# Designing an antibody Fv against a RelE/StbE family toxin

The target is a type II toxin-antitoxin system mRNA interferase toxin of the RelE/StbE family, from Pseudomonadota.

Target sequence: MKTYELKFRETALKEWRQLDSTVRKQFLKKLEERVVTPHVASARLSGMADCYKIKLVASGYRLVYQVVDGELVVLVIAIGKREADEAYRKARTRLG

Starting Fv, numbered sequentially along each chain: VH: QITLKESGPTLVKPTQTLTLTCTFSGFDDGAPLMSFSWIRQPPGKALEWLASIYYKDKKVYNPSLKSRLTVTKDTSKNQVVLTMTNMDPVDTATYYCARIIRNVFKYWGQGTLVTVSS VL: DIQMTQSPSSLSTSVGDRVTITCRASQDISNYLAWYQQKPGKAPKLLIYDASKLLSGVASRFSGSGSGTDFTFTISSLQPEDVATYFCQQYKNLSFTFGQGTKLEIK

Modelled complex:
């Protein structure tokens, strides 16, 4: 099974650890799929190179990750609630 | 910073069982998705892959050595363990643990030399 | 299992020279080939994956090419720090195999 390495930016790791354990487990399940096939066209974010979103519809959380092929990494950039596109705004700022 | 370190005996006698432990550190909450291999290198010779253990606990063994090898992982202790039975002088090698990322080996331990002699 | 044959087994050349090392697979491995550098007493260092893709931080003088069964590793201008043994690895399947290595020295 060909899997990218999963890593977190420090700010995203803090957000990850603050999640309820149920939400964190749901994200981890999605990330297990994305580390195998990280370039998902329907999840691609415009304006940010090689960035993709994961949505948890029931909990209202979103996660943004970047694929860094030169490092063989799926890098989690930001996690946030759906309101005001929190995760997307954070990711844009952090990628600067 | 990701670190892998092999530990275990440096000298074993023929027929004994070798147990090597790889301790990994410097990982964030991505640790549940890590996969590992054991690879050995006899002095002056090519690398030989021994076994892999994937994050979903799938285990794959070198077919020529499969009857002698067992690999296990304990994520709570940050350890991957290799057991190799019926050691022989031809098994003298440096033993490495390494992380499998897209089926290539990005991170390696320093290796540990295991000498098999009477 | 898939056998990997490297050539040459050793090579001695001058700083600034172009170095070419080849690996041949016993069967089609598509582009599932990696190149490693190993210095004495050290673990291998991954340089190239998928035949031609450099990892971040690897000097641009290193390159790889090929697909199928024939693969080439090139150092465009040899530097003193490039003295090492170089290995290829196939990962077409999960029974990974390595080339026997090429020892590179400076005259």
């Amino acid at each position: 099974m060909k899997t990218y390495e999963l890593k977190f930016r420090e700010t995203a790791l803090k957000e990850w650890r603050q999640l309820d354990s149920t939400v964190r487990k749901q994200f981890l399940k999605k990330l297990e799929e994305r580390v195998v096939t990280p370039h998902v066209a329907s999840a691609r974010l415009s304006g940010m190179a090689d960035c993709y979103k994961i949505k948890l519809v029931a909990s209202g959380y979103r996660l943004v990750y970047q694929v860094v092929d030169g490092e063989l990494v799926v890098l989690v950039i930001a996690i946030g609630k759906r309101e005001a596109d929190e995760a997307y705004r954070k990711a844009r700022t952090r990628l600067g | 910073q990701i670190t892998l370190k092999e530990s275990g005996p440096t000298l074993v006698k023929p027929t004994q069982t070798l147990t090597l432990t790889c301790t990994f550190s410097g990982f964030d909450d991505g640790a549940p998705l890590m996969s590992f291999s054991w690879i050995r290198q006899p002095p002056g010779k090519a690398l030989e892959w021994l076994a892999s253990i994937y994050y979903k606990d799938k285990k794959v063994y070198n077919p020529s050595l499969k009857s002698r090898l067992t690999v296990t992982k304990d994520t709570s202790k940050n350890q991957v363990v290799l057991t190799m039975t019926n050691m022989d002088p031809v098994d003298t090698a440096t033993y490495y643990c390494a992380r499998i990322i897209r089926n290539v080996f990005k991170y390696w331990g320093q290796g540990t030399l295991v000498t098999v002699s009477s | 299992d898939i056998q990997m044959t490297q050539s040459p087994s050793s090579l001695s050349t001058s700083v600034g020279d172009r170095v070419t090392i080849t690996c041949r697979a016993s069967q089609d491995i598509s582009n599932y080939l990696a190149w490693y550098q190993q210095k004495p007493g050290k673990a291998p260092k991954l340089l190239i994956y998928d035949a031609s893709k450099l990892l971040s931080g690897v000097a641009s003088r290193f390159s790889g090419s090929g697909s199928g069964t024939d693969f080439t590793f090139t150092i465009s201008s040899l530097q003193p720090e490039d003295v090492a043994t170089y290995f290829c690895q196939q990962y077409k399947n999960l029974s990974f195999t390595f080339g026997q290595g090429t020892k590179l020295e400076i005259k």

All structures and binding outcomes here are computed predictions, and none comes from an experiment.

1. Heavy R99Y and heavy Y107H together rank worse than the starting design, which remains the parent sequence. Heavy R99 forms a salt bridge with target E5, and tyrosine keeps the contact without the charge. Heavy Y107 hydrogen-bonds to target E5 and K7, whereas the shorter histidine bonds only to E5. A poorer grip on this target strand is the likely cost, though the two edits cannot be separated.

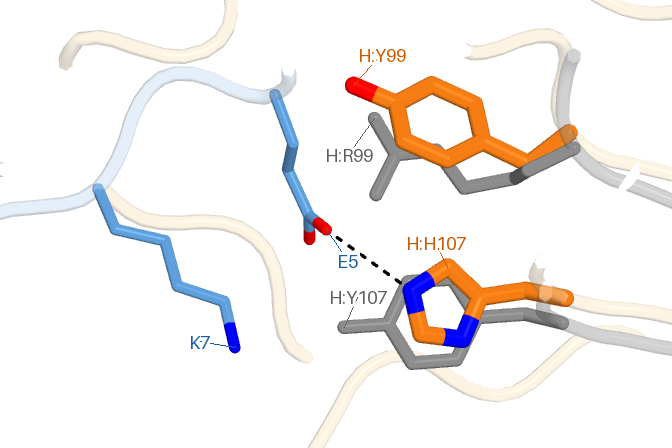
Heavy Y107H and R99Y beside target E5 and K7, with old side chains gray, new ones orange and target residues blue. Here and below, any dashes link polar atoms that lie close in one sampled model; the discussion ignores those that don't recur across predictions.

2. With heavy I101V and light Y32D, predicted affinity is higher, and both edits enter the parent sequence. Valine keeps the contacts isoleucine makes with target Y4, E5 and L72. Light Y32 only rests against target K2, while aspartate forms a salt bridge with it. That charge pairing is a plausible source of the gain, although heavy R102 also picks up contact with target K2, and light L55 with target L72.

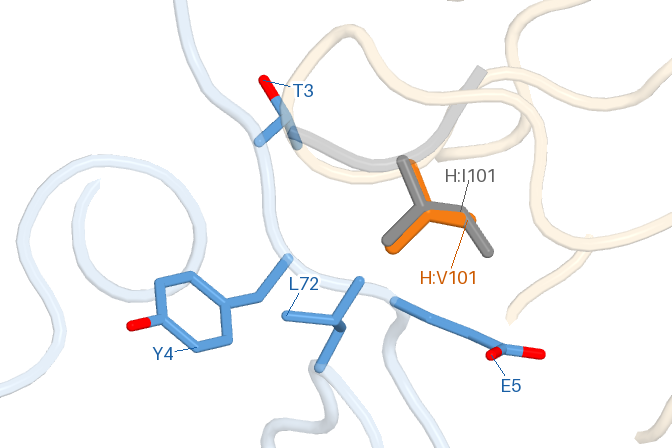
Heavy I101V with target T3, Y4, E5 and L72.

3. The pair light Y49R and light D50S underperforms in silico. Arginine, like the framework tyrosine it replaces, hydrogen-bonds to the backbone of target D69 and lies against target L72. Neither residue at light 50 engages the target steadily. The contacts do not explain the loss, though added positive charge near target K2 might contribute.

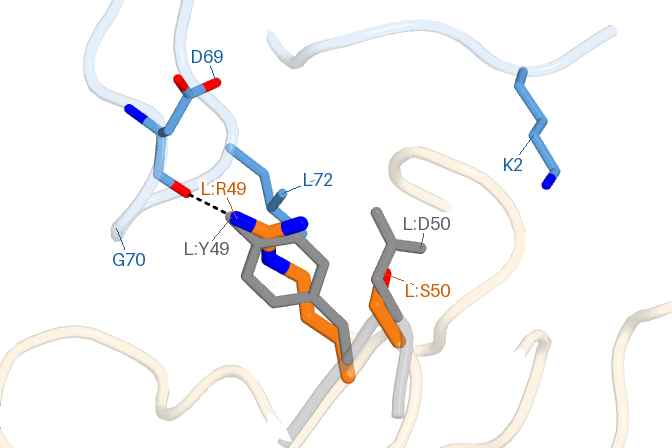
Light Y49R and D50S with target K2, D69, G70 and L72.

4. Heavy G30V, L33H and N103Y are together predicted to destabilize the complex. The valine reaches target F8, L13 and W16, and the tyrosine adds a hydrogen bond to the backbone of target M1. Histidine, however, gives up leucine's contacts with target L6, L28 and V35, keeping only target E32, now with a hydrogen bond. Heavy D28 loses its bond to the target F8 backbone, and both it and heavy D29 leave target L13. The new contacts apparently cannot repay this disruption of CDR-H1.

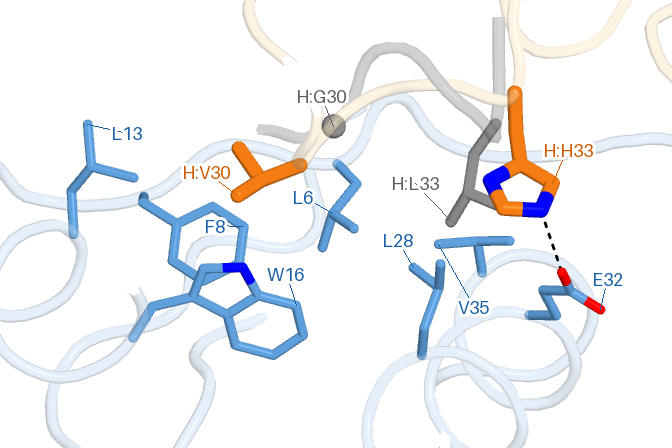
Heavy L33H and G30V with target L6, F8, L13, W16, L28, E32 and V35.

5. Heavy P32A with heavy V104A outperforms the parent sequence in silico, and both are carried forward. The proline has no lasting contact, whereas alanine settles against target L28, on a helix. Removing the ring's constraint may let CDR-H1 fit more closely. Heavy 104 gives up only a glancing contact with target L72, which heavy R102 now engages, so either edit could be responsible.

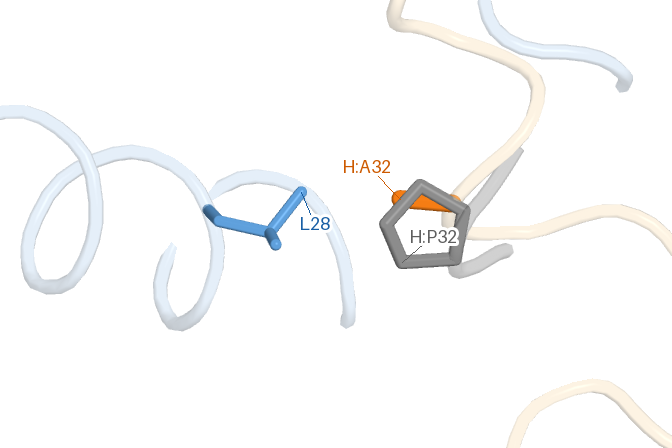
Heavy P32A beside target L28.

6. Combining heavy L33Y, heavy K56R and light L55E gives a design that ranks far worse. In the parent sequence, heavy L33 sits among target L6, L28, E32 and V35, heavy K56 pairs with target E32, and light L55 grazes target G70. The variant cannot be placed reliably on the target, so its contacts are unknown. Tyrosine may be too large for the leucine's site, but that is conjecture.

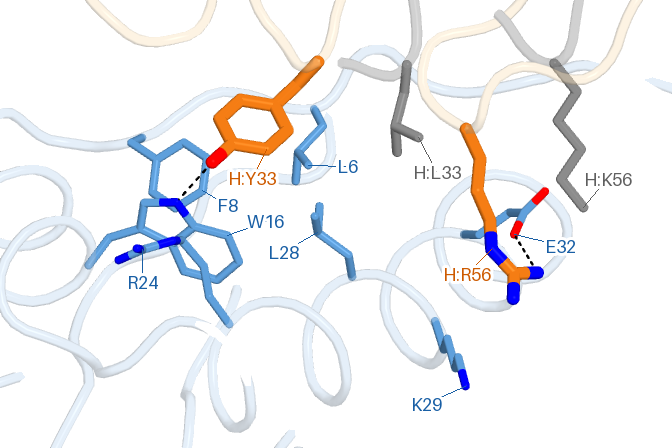
Heavy L33Y and K56R with target L6, F8, W16, R24, L28, K29 and E32.

7. After heavy D29I, heavy K56G and light Y91W, predicted affinity is lower. Heavy D29 has a salt bridge to target R17 and a hydrogen bond to target W16, while isoleucine offers only nonpolar contact with target F8 and W16. Glycine removes the salt bridge to target E32, and light 91 still meets target K2. Heavy A32 and L33 also lose target L28 and V35, respectively, so lost charge pairing and looser packing may both count.

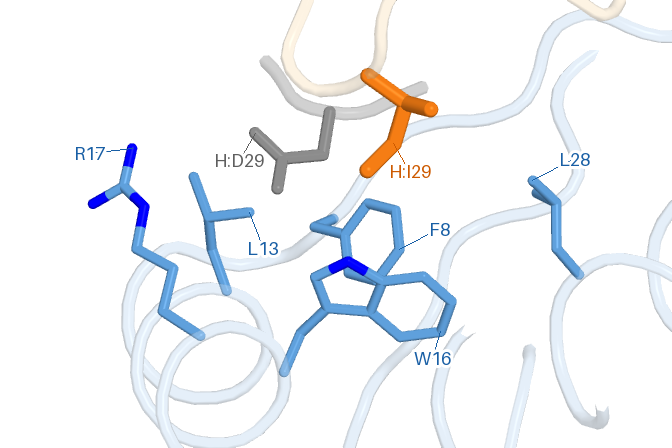
Heavy D29I with target F8, L13, W16, R17 and L28.

8. The variant with heavy G30A and light Y91V is inferior by the score. The added methyl group makes firmer contact with target L6, but heavy A32 again loses target L28, and heavy L33 loses target V35. Valine hardly reaches target K2, which light Y91 leans against. Both side chains tried at heavy 30 come with losses elsewhere in CDR-H1, suggesting that glycine helps the loop sit properly.

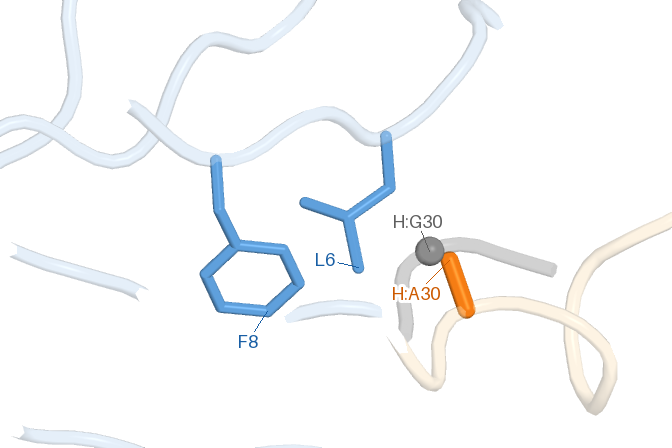
Heavy G30A beside target L6 and F8.

9. Heavy L33S plus light D32E is predicted to destabilize the complex severely. Glutamate preserves the salt bridge with target K2, so suspicion falls on the serine. Small and polar, it only brushes target L6, where leucine spans target L6, L28, E32 and V35. Heavy D28 and D29 also lose their packing against target L13, and D29 against target W16, as though the leucine anchors the whole loop.

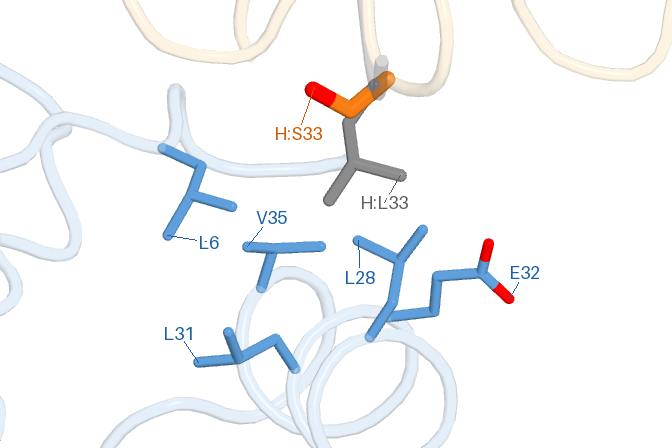
Heavy L33S with target L6, L28, L31, E32 and V35.

10. Heavy D28W and heavy D29R rank worse as a pair. Tryptophan spreads over target L6, F8, L13 and W16 but lacks the aspartate's hydrogen bond to the target F8 backbone. Arginine turns the salt bridge with target R17 into a close approach of positive charges, and heavy A32 comes away from target L28. The broader hydrophobic contact seems insufficient to offset these changes.

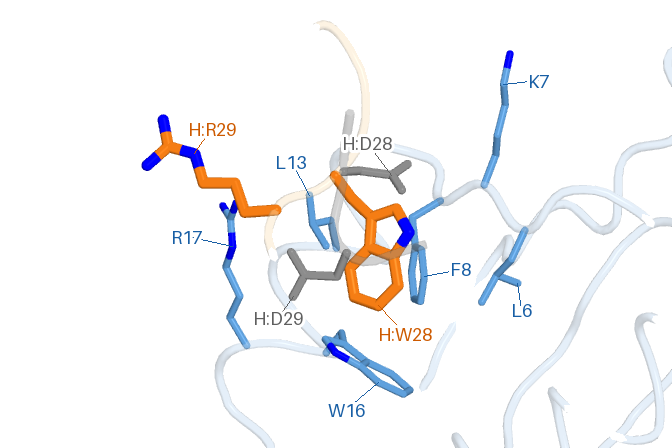
Heavy D28W and D29R with target L6, K7, F8, L13, W16 and R17.

11. A trial of heavy D29F with heavy K56N underperforms in silico. Phenylalanine only skims target W16 and asparagine only skims target M1, so the salt bridges to target R17 and E32 are both gone. Nothing substantial replaces them, which probably accounts for the result, although this trial cannot say which matters more.

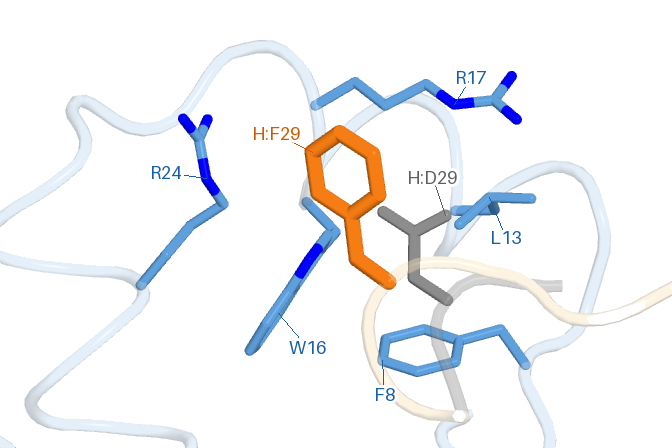
Heavy D29F with target F8, L13, W16, R17 and R24.

12. Heavy A31I, M34A and R102W yield a design that is superior by the score and becomes the parent sequence. Tryptophan keeps the main-chain hydrogen bond with target T3, lies across target K2, T3, Y4 and L72, and removes a positive charge from beside K2. Heavy 31 and 34 make no steady target contact before or after, but heavy L33 now also reaches target L31. The benefit could come from the tryptophan, from an indirect effect on CDR-H1, or from both.

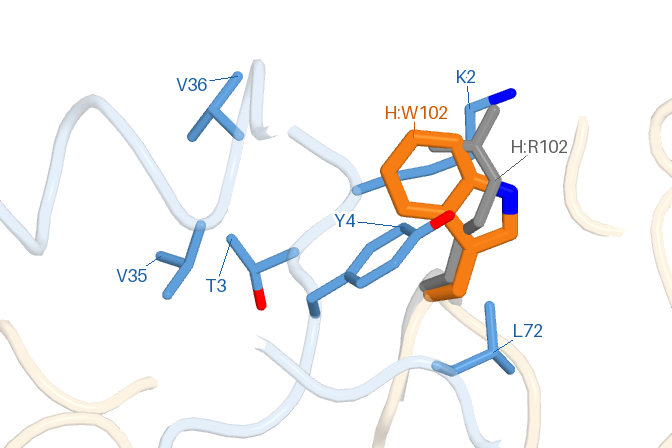
Heavy R102W with target K2, T3, Y4, V35, V36 and L72.

13. Heavy Y55H and light L55V leave predicted affinity about unchanged and are not kept. Histidine makes a fainter contact with target E32 than tyrosine does, and light 55 stays at the margin of target G70. Light S56 gains contact with target G70, while heavy L33 loses target L31. Neither that leucine pairing nor the tyrosine's contact appears essential.

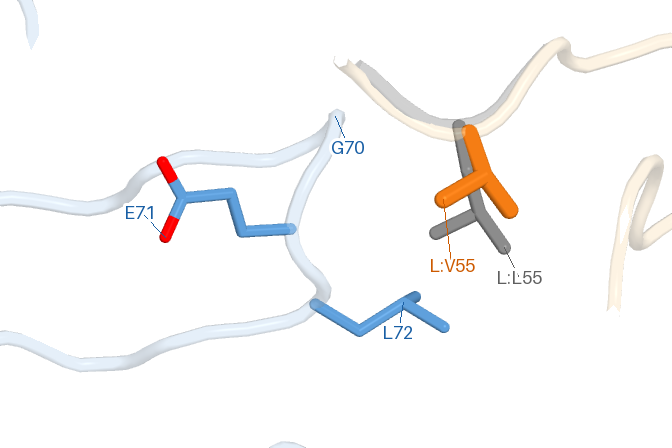
Light L55V with target G70, E71 and L72.

14. With heavy R99K and light S56N, the design ranks about level, so the parent sequence stands. Lysine retains the salt bridge to target E5. Asparagine keeps the main-chain hydrogen bond with target G70 and exchanges serine's side-chain bond to that backbone for one to target E71. Set beside trial 1, this suggests that heavy 99 needs a positive charge more than it needs arginine itself.

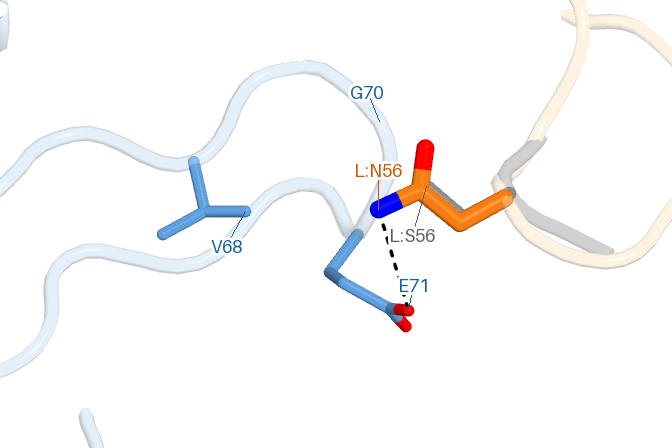
Light S56N with target V68, G70 and E71.

15. Heavy K56N and the reversion heavy W102R perform about as well as the parent sequence in silico, and neither is adopted. Asparagine loses the salt bridge to target E32. Arginine keeps the main-chain bond to target T3, but no longer lies against target T3 or Y4 and returns a positive charge near target K2. Unless the edits offset each other, neither matters much. That points toward heavy 31 and 34 for the gain in trial 12, and toward heavy D29F for the loss in trial 11.

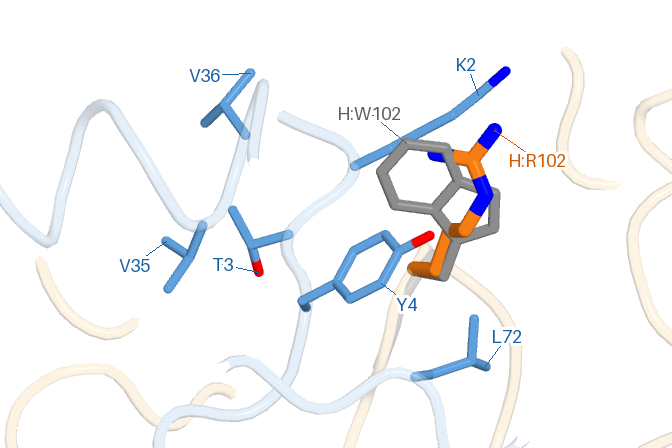
Heavy W102R with target K2, T3, Y4, V35, V36 and L72.

16. Heavy D28Y and heavy V101Y make predicted affinity far lower. Heavy Y28 still touches target F8 and L13 but loses target K7 and the hydrogen bond to the F8 backbone. Heavy Y101 keeps target Y4 and E5 but loses L72. Nearby, heavy D29 parts from target L13 and R17, and heavy A32 from target L28. The bulky rings probably disturb the fit of both loops.

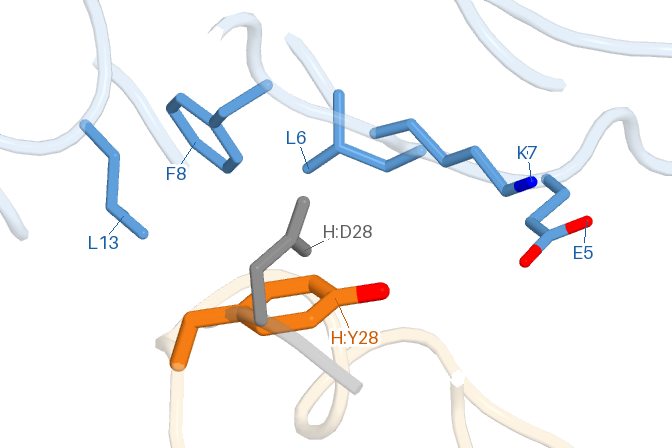
Heavy D28Y with target E5, L6, K7, F8 and L13.

The best design overall comes from trial 12. It carries heavy A31I, P32A, M34A, I101V, R102W and V104A, plus light Y32D. It ranks far better than the start, and its interface is modelled with confidence.

Final sequence: VH: QITLKESGPTLVKPTQTLTLTCTFSGFDDGIALASFSWIRQPPGKALEWLASIYYKDKKVYNPSLKSRLTVTKDTSKNQVVLTMTNMDPVDTATYYCARIVWNAFKYWGQGTLVTVSS VL: DIQMTQSPSSLSTSVGDRVTITCRASQDISNDLAWYQQKPGKAPKLLIYDASKLLSGVASRFSGSGSGTDFTFTISSLQPEDVATYFCQQYKNLSFTFGQGTKLEIK

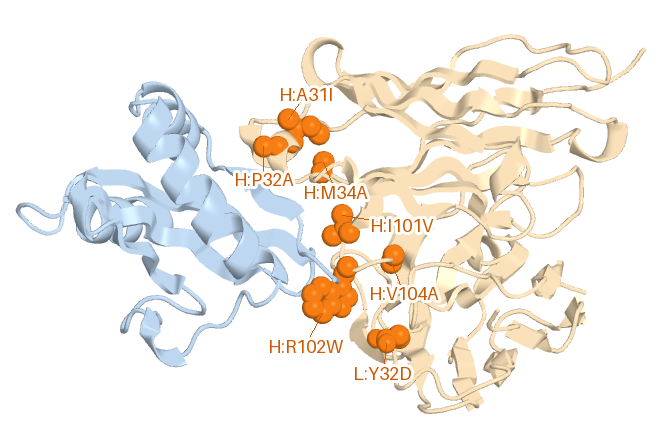
The final complex, with the target pale blue, the binder pale orange and side chains that differ from the start as orange spheres.

Against this target, the predictions favor a hydrophobic anchor supported by matched charges. In CDR-H1, that means leucine at heavy 33, set among target L6, L28, L31, E32 and V35. Aspartate is preferred at heavy 28, to bond with the target F8 backbone, and at heavy 29, to pair with target R17. Glycine at heavy 30 and alanine at heavy 32 appear to help the loop settle, and heavy I31 and A34 may help indirectly.

Along the target's N-terminal stretch, the favored pattern is a positive side chain at heavy 99 for target E5, tyrosine at heavy 107 for target E5 and K7, and an acidic side chain at light 32 for target K2. A compact aliphatic residue suits heavy 101, beside target Y4 and L72. Heavy 102 bonds to target T3 through its main chain and accepts tryptophan or arginine. Heavy K106 pairs with target E5 and E71 but is never varied, while heavy 55 and 56 and light 55 and 56 tolerate some substitution.

The predictions disfavor designs with polar or aromatic replacements for heavy L33, large rings at heavy 28 or 101, a side chain at heavy 30, or loss of the charge at heavy 29 or 99. Because every trial combines edits, these preferences are inferences, but added local contact repeatedly fails to improve the ranking when the rest of CDR-H1 loosens.